# A nanobody against the B5 domain of phenylalanine–tRNA ligase

A methionine on an exposed strand marked the middle of this site, its flexible, nonpolar side chain surrounded by small hydrophobic residues and a rim of charges. The target was the B5 domain of the phenylalanine–tRNA ligase beta subunit from Nitrobacter winogradskyi, and the binder was a 121-residue nanobody. Nothing here was measured; every structure and effect is a prediction.

Target sequence: PEDRVIDFPLSEIKRLAAIDVPLVEVRRILGHLGFMVAGSGPVVKVAIPTWRTDVQGKADLVEEIVRIVGVDKVPM

Starting nanobody: QVQLVESGGGLVQAGGSLRLSCAASGFTLDDAFLYWYRQAPGKEREWVAAIDTLGGVTRYADSVKGRFTISRDNAKNTVYLQMNSLKPEDTAVYYCNVKRFDDSGGEYEYWGQGTQVTVSA

Computed backbone of the complex, before any changes:
């Protein structure tokens, strides 16, 4: 089996989660989670590892990003 | 013309090492996902390793973790697979696979013709 590659419109982050996340941060966050990202336009390609069967689509990717952004913003 | 050419395969004793290369021509590897796959006789092709566009994210099949290392050299437009501590079960034809994308969201997938790796007991 191969990675699933999906189209990820970066606007989905703002649409679903009401936050602005620059592409550099999207790449950093998804990269740390094992996803691979290609492209620099408004829609990027995201390769989802075969073992992440819980990630089916763009809403799931937004959830992953929001989880990390929330953690990064929590003062310790 | 787009072309992927694997090299570096051969016959090696168990415990030995080989370095596979996959040279790309007709496009640059800069914004592409790069993969190694292998296929043993009578088996389905299986994923071995992946590396992202910047080389910061690497992934490995459990069967090769700690023994194989994928890398890329963008100046040479080449991806590598360093294979250490080889075992007879690593015997397979190894394929380079590239997924690249255009500005319109088009997806292009390229495969090399493969290089044989044979690991003797």
């Amino acid at each position: 089996p191969e990675d699933r590659v999906i189209d990820f419109p970066l606007s989905e982050i703002k649409r679903l989660a009401a936050i602005d996340v620059p592409l550099v941060e999207v790449r950093r966050i998804l990269g740390h989670l094992g996803f691979m990202v290609a492209g620099s336009g408004p829609v990027v390609k995201v390769a989802i590892p075969t073992w992440r069967t819980d990630v089916q689509g763009k809403a799931d990717l937004v959830e992953e990003i929001v989880r990390i952004v929330g953690v990064d913003k929590v003062p310790m | 013309q787009v072309q992927l050419v694997e090299s570096g395969g051969g016959l090696v004793q168990a415990g030995g090492s080989l370095r596979l290369s996959c040279a790309a021509s007709g496009f640059t590897l800069d914004d592409a996902f790069l993969y190694w796959y292998r296929q043993a006789p009578g088996k389905e092709r299986e994923w071995v390793a992946a590396i992202d566009t910047l080389g910061g994210v690497t992934r490995y099949a459990d069967s090769v973790k700690g023994r194989f290392t994928i890398s890329r050299d963008n100046a040479k437009n080449t991806v590598y697979l360093q294979m250490n501590s080889l075992k007879p079960e690593d015997t397979a034809v190894y394929y380079c696979n590239v997924k690249r994308f255009d500005d319109s969201g088009g997806e292009y997938e390229y495969w090399g013709q493969g290089t044989q790796v044979t690991v003797s007991a």

Numbering runs sequentially along each chain, without an antibody scheme. Each mutant was made from, and compared with, the best design so far, called the template. In the starting model, the binder's first two complementarity-determining regions, CDR1 and CDR2, gathered around that methionine, the target's Met36, with CDR3 alongside.

## CDR3 beside the target's Val5

The binder with Glu107 to Tyr was predicted to match the template, and the edit was not kept. The glutamate had only grazed the target's Val5, and the tyrosine found no lasting partner. This position apparently lay too far out for either charge or a ring to matter.

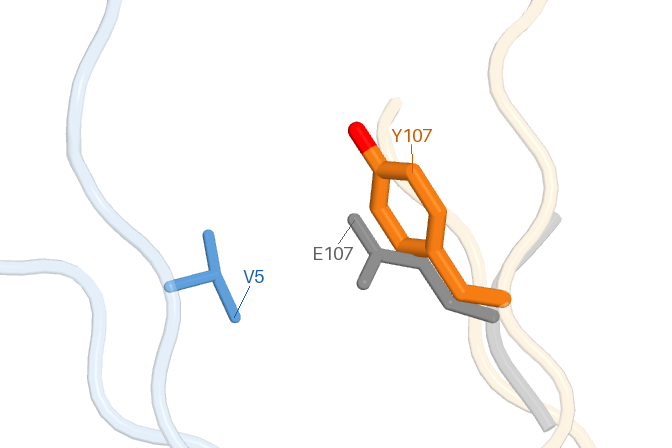
Glu107 to Tyr near the target's Val5, with the old side chain gray, the new one orange and target residues blue. The close-ups each come from a single predicted structure, whose polar contacts are dashed; the discussion ignores those that don't recur across predictions.

For Phe101 to Glu, predicted binding was sharply down. The ring had rested on the target's Val5, Ala38 and Lys45, whereas the mutant could not be placed with confidence. Glutamate might seem a good partner for lysine, but this patch probably needed a nonpolar cover, and a carboxylate is costly to strip of water.

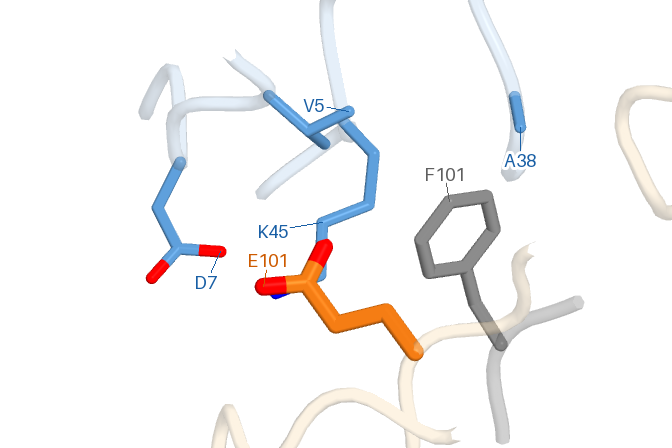
Phe101 to Glu, laid onto the earlier pose, with the target's Val5, Asp7, Ala38 and Lys45.

## CDR1 over the strands

With Phe33 to Arg, the computed strength of binding shrank greatly. This CDR1 phenylalanine had lain against the target's Val5, Met36, Val37, Ala38 and Ala47. No reliable pose emerged for the arginine mutant, plausibly because a charged group was ill suited to so hydrophobic a surface.

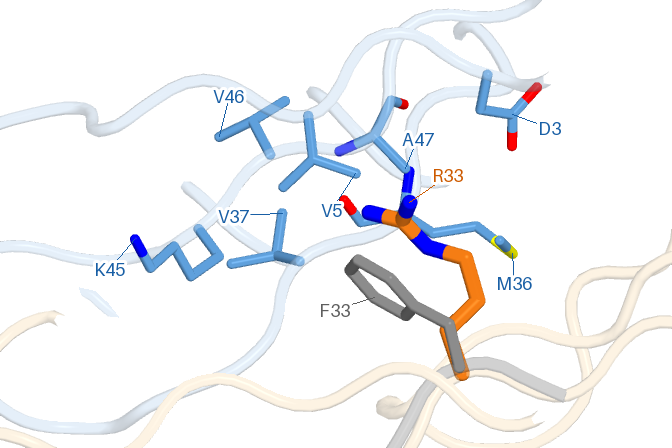
Phe33 to Arg, laid onto the earlier pose, among target residues including Val5, Met36, Val37 and Ala47.

The Phe33 to Tyr mutant was a far weaker binder than the template in the prediction. It too lacked a dependable pose, although only a hydroxyl had been added. The ring's seat may have offered neither room nor a hydrogen-bond partner for that group.

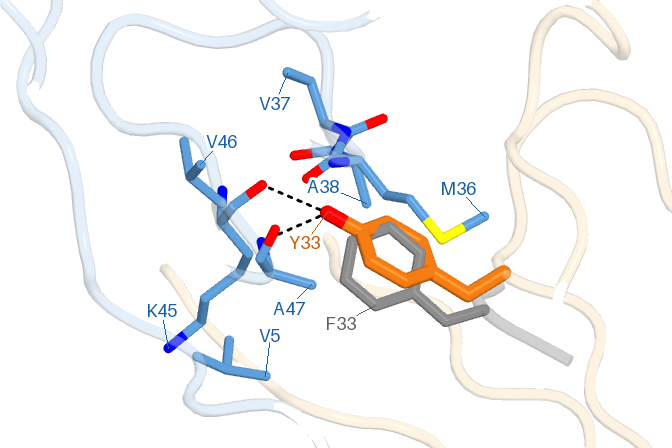
Phe33 to Tyr with the target's Val5, Met36, Val37, Ala38 and Ala47.

The binder with Tyr35 to Phe, also in CDR1, was predicted to outbind the template, and replaced it. The tyrosine had touched the target's Met36 and Asp3, hydrogen-bonding to the latter; phenylalanine kept only Met36. Elsewhere, the binder's Phe33 reached the target's Lys45, and its Asp52 gained a hydrogen bond to the target backbone at Val37. A small resettling of the interface may have more than repaid the lost bond.

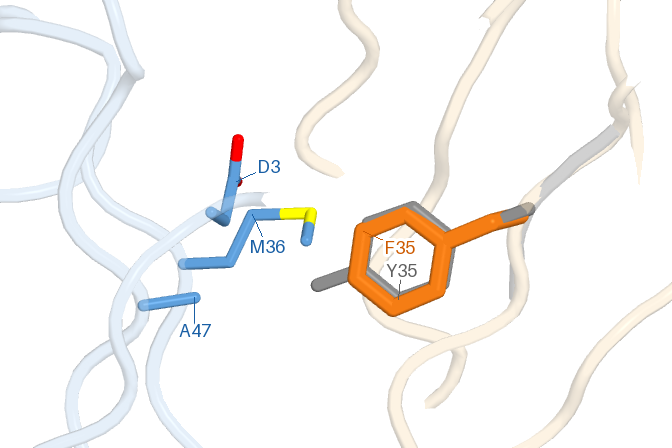
Tyr35 to Phe beside the target's Asp3, Met36 and Ala47.

For Leu29 to Ile together with Phe35 to Tyr, modelled binding was down. Neither residue at 29 held any steady contact with the target. Tyr35 recovered its bond to the target's Asp3, and the binder's Thr53 met Ala38. However, the binder's Asp31 left Ala38, and its Phe33 lost the target's Val5 and Lys45. Poorer CDR1 packing was a likely cause, though the two edits' shares could not be separated.

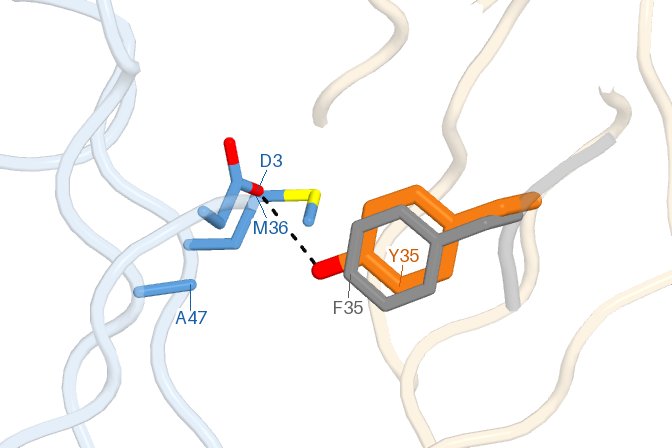
Phe35 to Tyr with the target's Asp3, Met36 and Ala47.

With Phe33 to Met and Gly55 to Lys, the expected strength of binding fell steeply, and no pose was convincing. Phe33 had spanned the strands, while Gly55 in CDR2 had merely brushed the target's Arg27. Methionine lacks the ring's flat face, and lysine could have been repelled by the arginine; either might have been responsible.

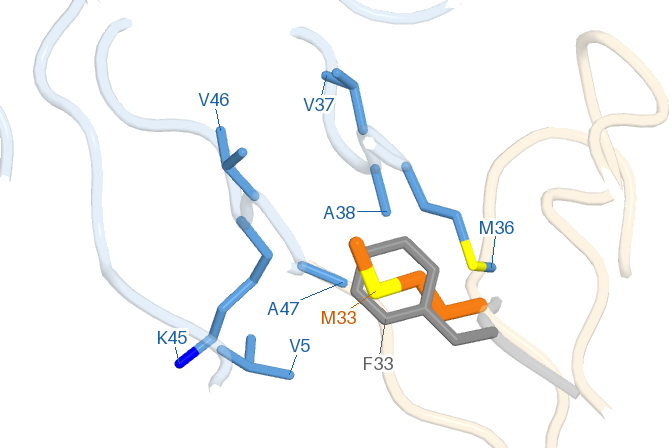
Phe33 to Met among target residues including Val5, Met36, Ala38, Lys45 and Ala47.

## CDR2 between helix and strand

The Leu54 to Phe mutant was predicted to be a much weaker binder than the template. Both side chains lay against Arg27 on the target's helix, and the only loss was a hydrogen bond from the binder's Arg59 to the target backbone at Ala47. The bulkier ring may have shifted CDR2, but the contacts did not explain so large a drop.

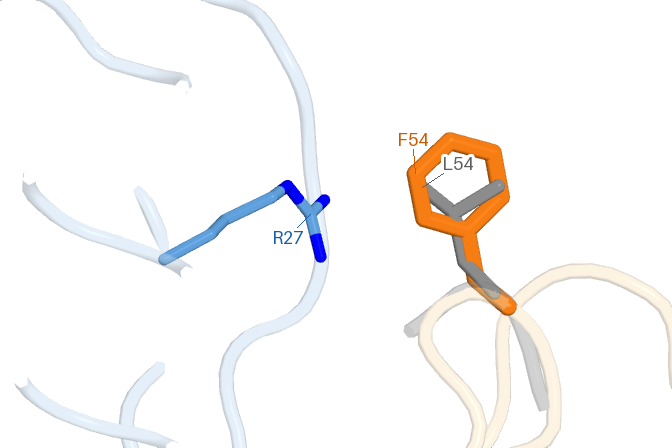
Leu54 to Phe against the target's Arg27.

The binder with Asp52 to His and Leu54 to Val underperformed the template in the computation. Histidine preserved both of the aspartate's roles, touching the target's Met36 and hydrogen-bonding to the backbone of Val37. The shorter valine no longer reached Arg27. The binder's Val57 also left the target's Gly31, and its Arg59 lost the Ala47 bond. These changes cast suspicion on Val54, but neither edit was tested alone.

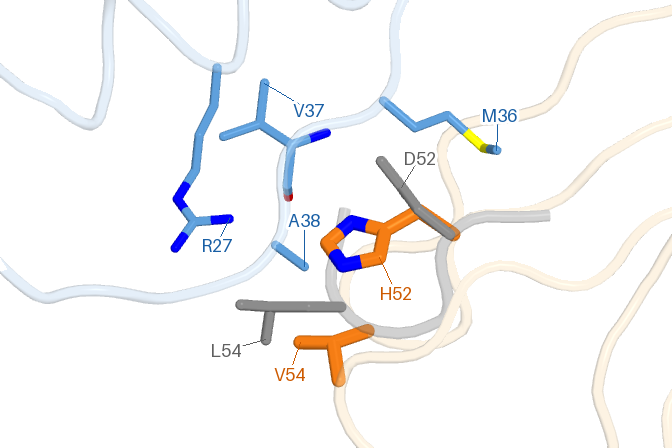
Asp52 to His and Leu54 to Val with the target's Arg27, Met36, Val37 and Ala38.

For Asp52 to Val alone, predicted binding was down. Valine still touched the target's Met36, but its side chain could not hydrogen-bond to the backbone of Val37, and the binder's Arg59 again lost its Ala47 bond. The exposed edge of a strand carries unpaired polar groups, which probably made a polar side chain the better neighbor here.

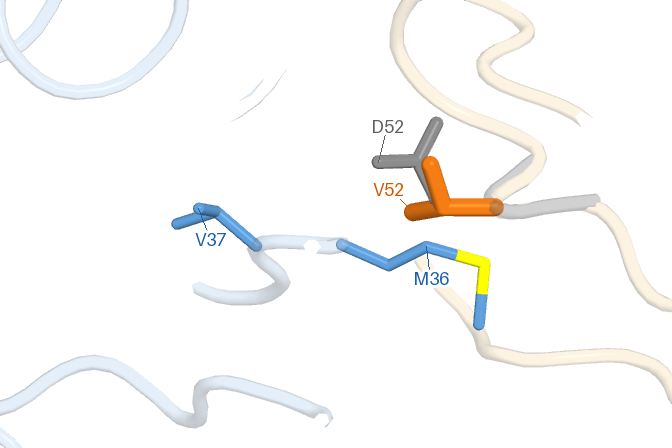
Asp52 to Val beside the target's Met36 and Val37.

## Around the target's Met36 and Asp3

With Phe35 to Leu, the modelled strength of binding shrank. Leucine lost the target's Met36 and only skimmed Glu2. The binder seemed to slip: its Asp31 moved from the target's Ala38 to Gly39, its framework Trp47 met Pro1 and Glu2, and its Asp52 and Arg59 lost their bonds to the backbone at Val37 and Ala47. Hydrophobicity without the reach of a ring was apparently insufficient.

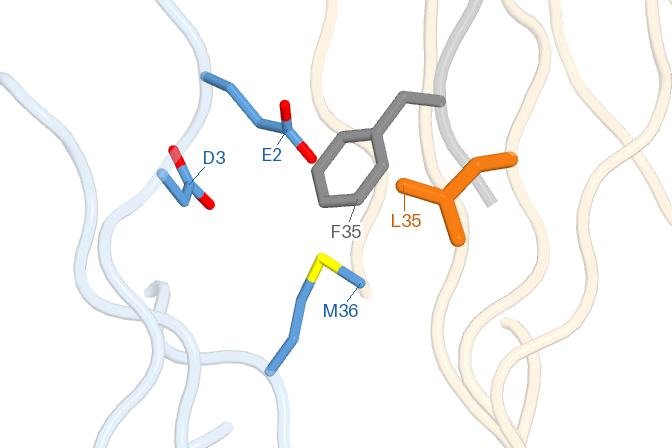
Phe35 to Leu with the target's Glu2, Asp3 and Met36.

The mutant combining Phe35 to Tyr with Val57 to Ala was predicted to be a stronger binder than the template, and took its place. Tyr35 again hydrogen-bonded to the target's Asp3 while touching Met36. In CDR2, Val57 had pressed on the target's Gly31 and Met36; alanine only grazed these and the target's own Phe35. Since tyrosine had trailed phenylalanine when Val57 was present, the gain pointed to Ala57. Its smaller bulk may have let the binder settle with the Asp3 bond intact.

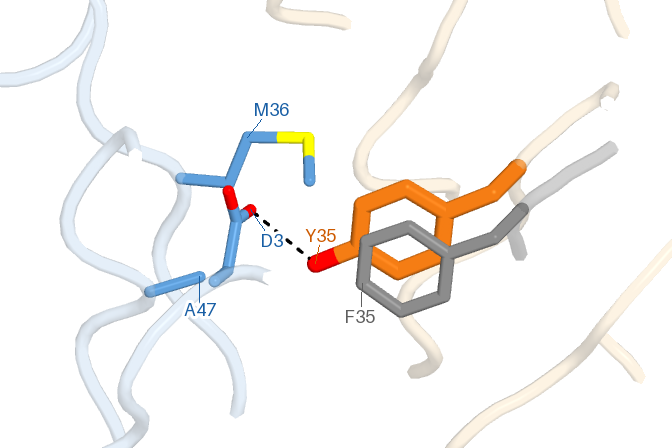
Phe35 to Tyr next to the target's Asp3, Met36 and Ala47.

## The Lys45 and Trp51 flanks

The binder with Gly105 to Lys was expected to bind about as well as the template, which stayed unchanged. The backbone of this CDR3 glycine had hydrogen-bonded to the target's Lys45, while the new lysine made no persistent contact. That bond, on a presumably flexible loop, seemed to be worth little.

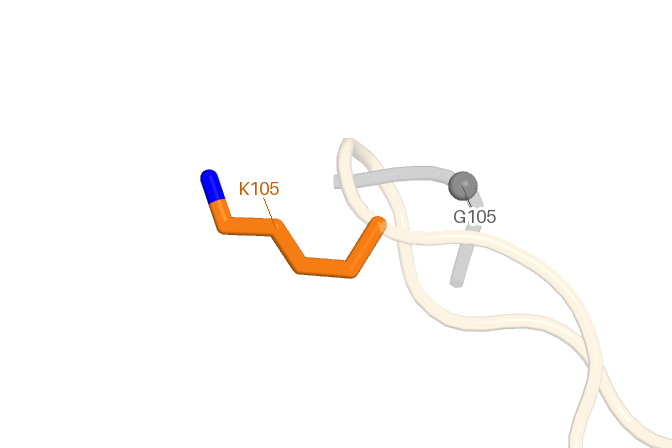
Gly105 to Lys, with the old binder laid onto the new pose and no target residue near enough to draw.

For Ala50 to Lys with Arg59 to Gly, both in CDR2, computed binding was far down. Lys50 kept the alanine's contact with the target's Met36 and added a salt bridge to Asp3. Arg59, however, had paired with Asp3 itself, hydrogen-bonded to the target backbone at Gly34, and lain against Pro49 and Trp51. Glycine did none of this, and a replacement salt bridge was evidently not enough.

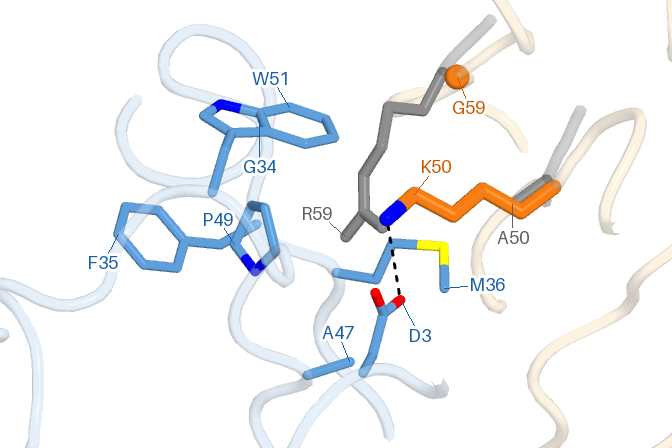
Arg59 to Gly and Ala50 to Lys with target residues including Asp3, Gly34, Met36, Pro49 and Trp51.

With Arg59 to Gly alone, the predicted strength of binding again dropped heavily. The same contacts vanished, so this edit could account for the preceding loss without Lys50. Arginine probably suited this flank because one side chain supplied charge, hydrogen-bond donors and a broad surface for the target's proline and tryptophan.

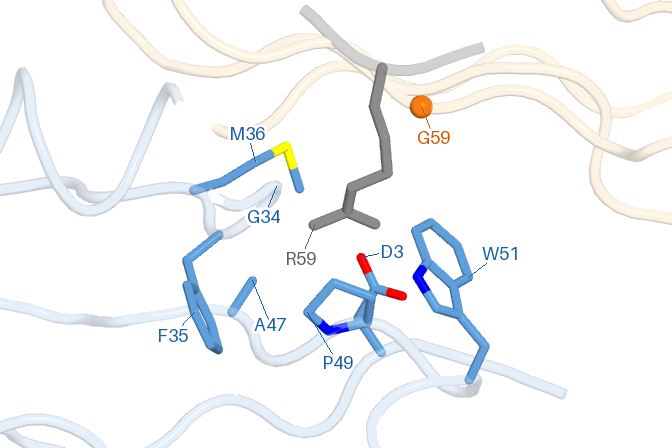
Arg59 to Gly with the target's Asp3, Gly34, Pro49 and Trp51.

The mutant carrying Phe33 to Ile and Arg59 to Gly was modelled as a far weaker binder than the template. It gave up both the ring on the strands and the arginine on the flank, and had no credible pose. The glycine mutant had still found one, so the branched isoleucine probably added harm, although it was never tried separately.

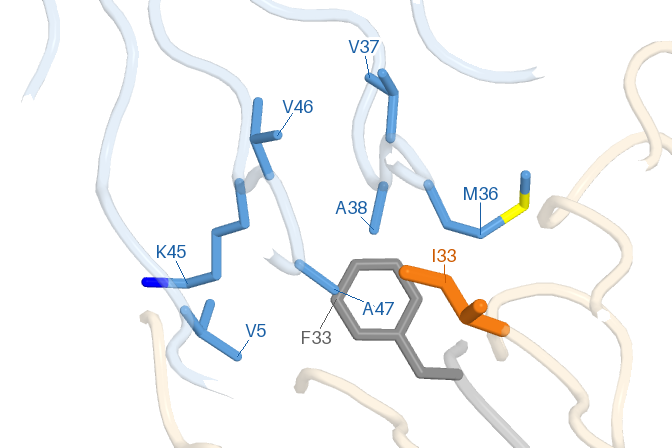
Phe33 to Ile with target residues including Val5, Met36, Val37, Ala38 and Ala47.

## What the target wants

The best design was the template with Tyr35 and Ala57. Because position 35 had returned to its original residue, it differed from the start only by Val57 to Ala. It was predicted to bind far better than the start, through a confidently modelled interface.

Final nanobody: QVQLVESGGGLVQAGGSLRLSCAASGFTLDDAFLYWYRQAPGKEREWVAAIDTLGGATRYADSVKGRFTISRDNAKNTVYLQMNSLKPEDTAVYYCNVKRFDDSGGEYEYWGQGTQVTVSA

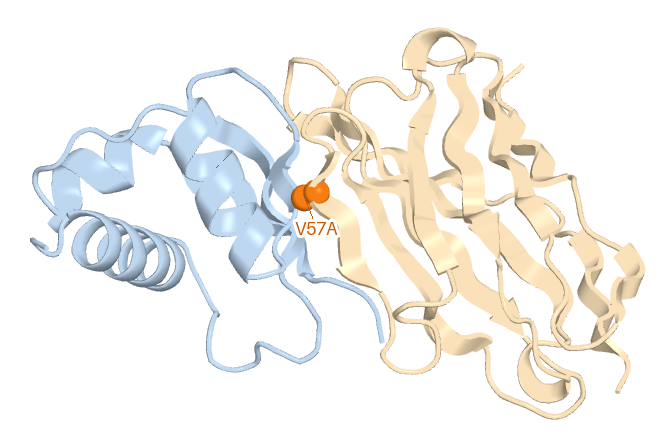
The final complex, with the target pale blue, the binder pale orange and the side chain that differs from the start as orange spheres.

The predictions favored phenylalanine at binder positions 33 and 101, covering the target's nonpolar strand surface, and arginine at 59, spanning the target's Asp3, Gly34, Pro49 and Trp51. They also favored an aromatic ring at 35 against the target's Met36, a hydrogen-bonding side chain at 52 for the backbone of Val37, and leucine at 54 against Arg27. At 57, alanine was preferred to valine. The edits at 105 and 107 made little difference.

The changes to avoid, by these predictions, were charge at 33 or 101, even a hydroxyl at 33, loss of the ring at 35, valine at 52, phenylalanine at 54 and removal of the Arg59 side chain. The modelled site appeared to reward a close overall fit more than any additional contact.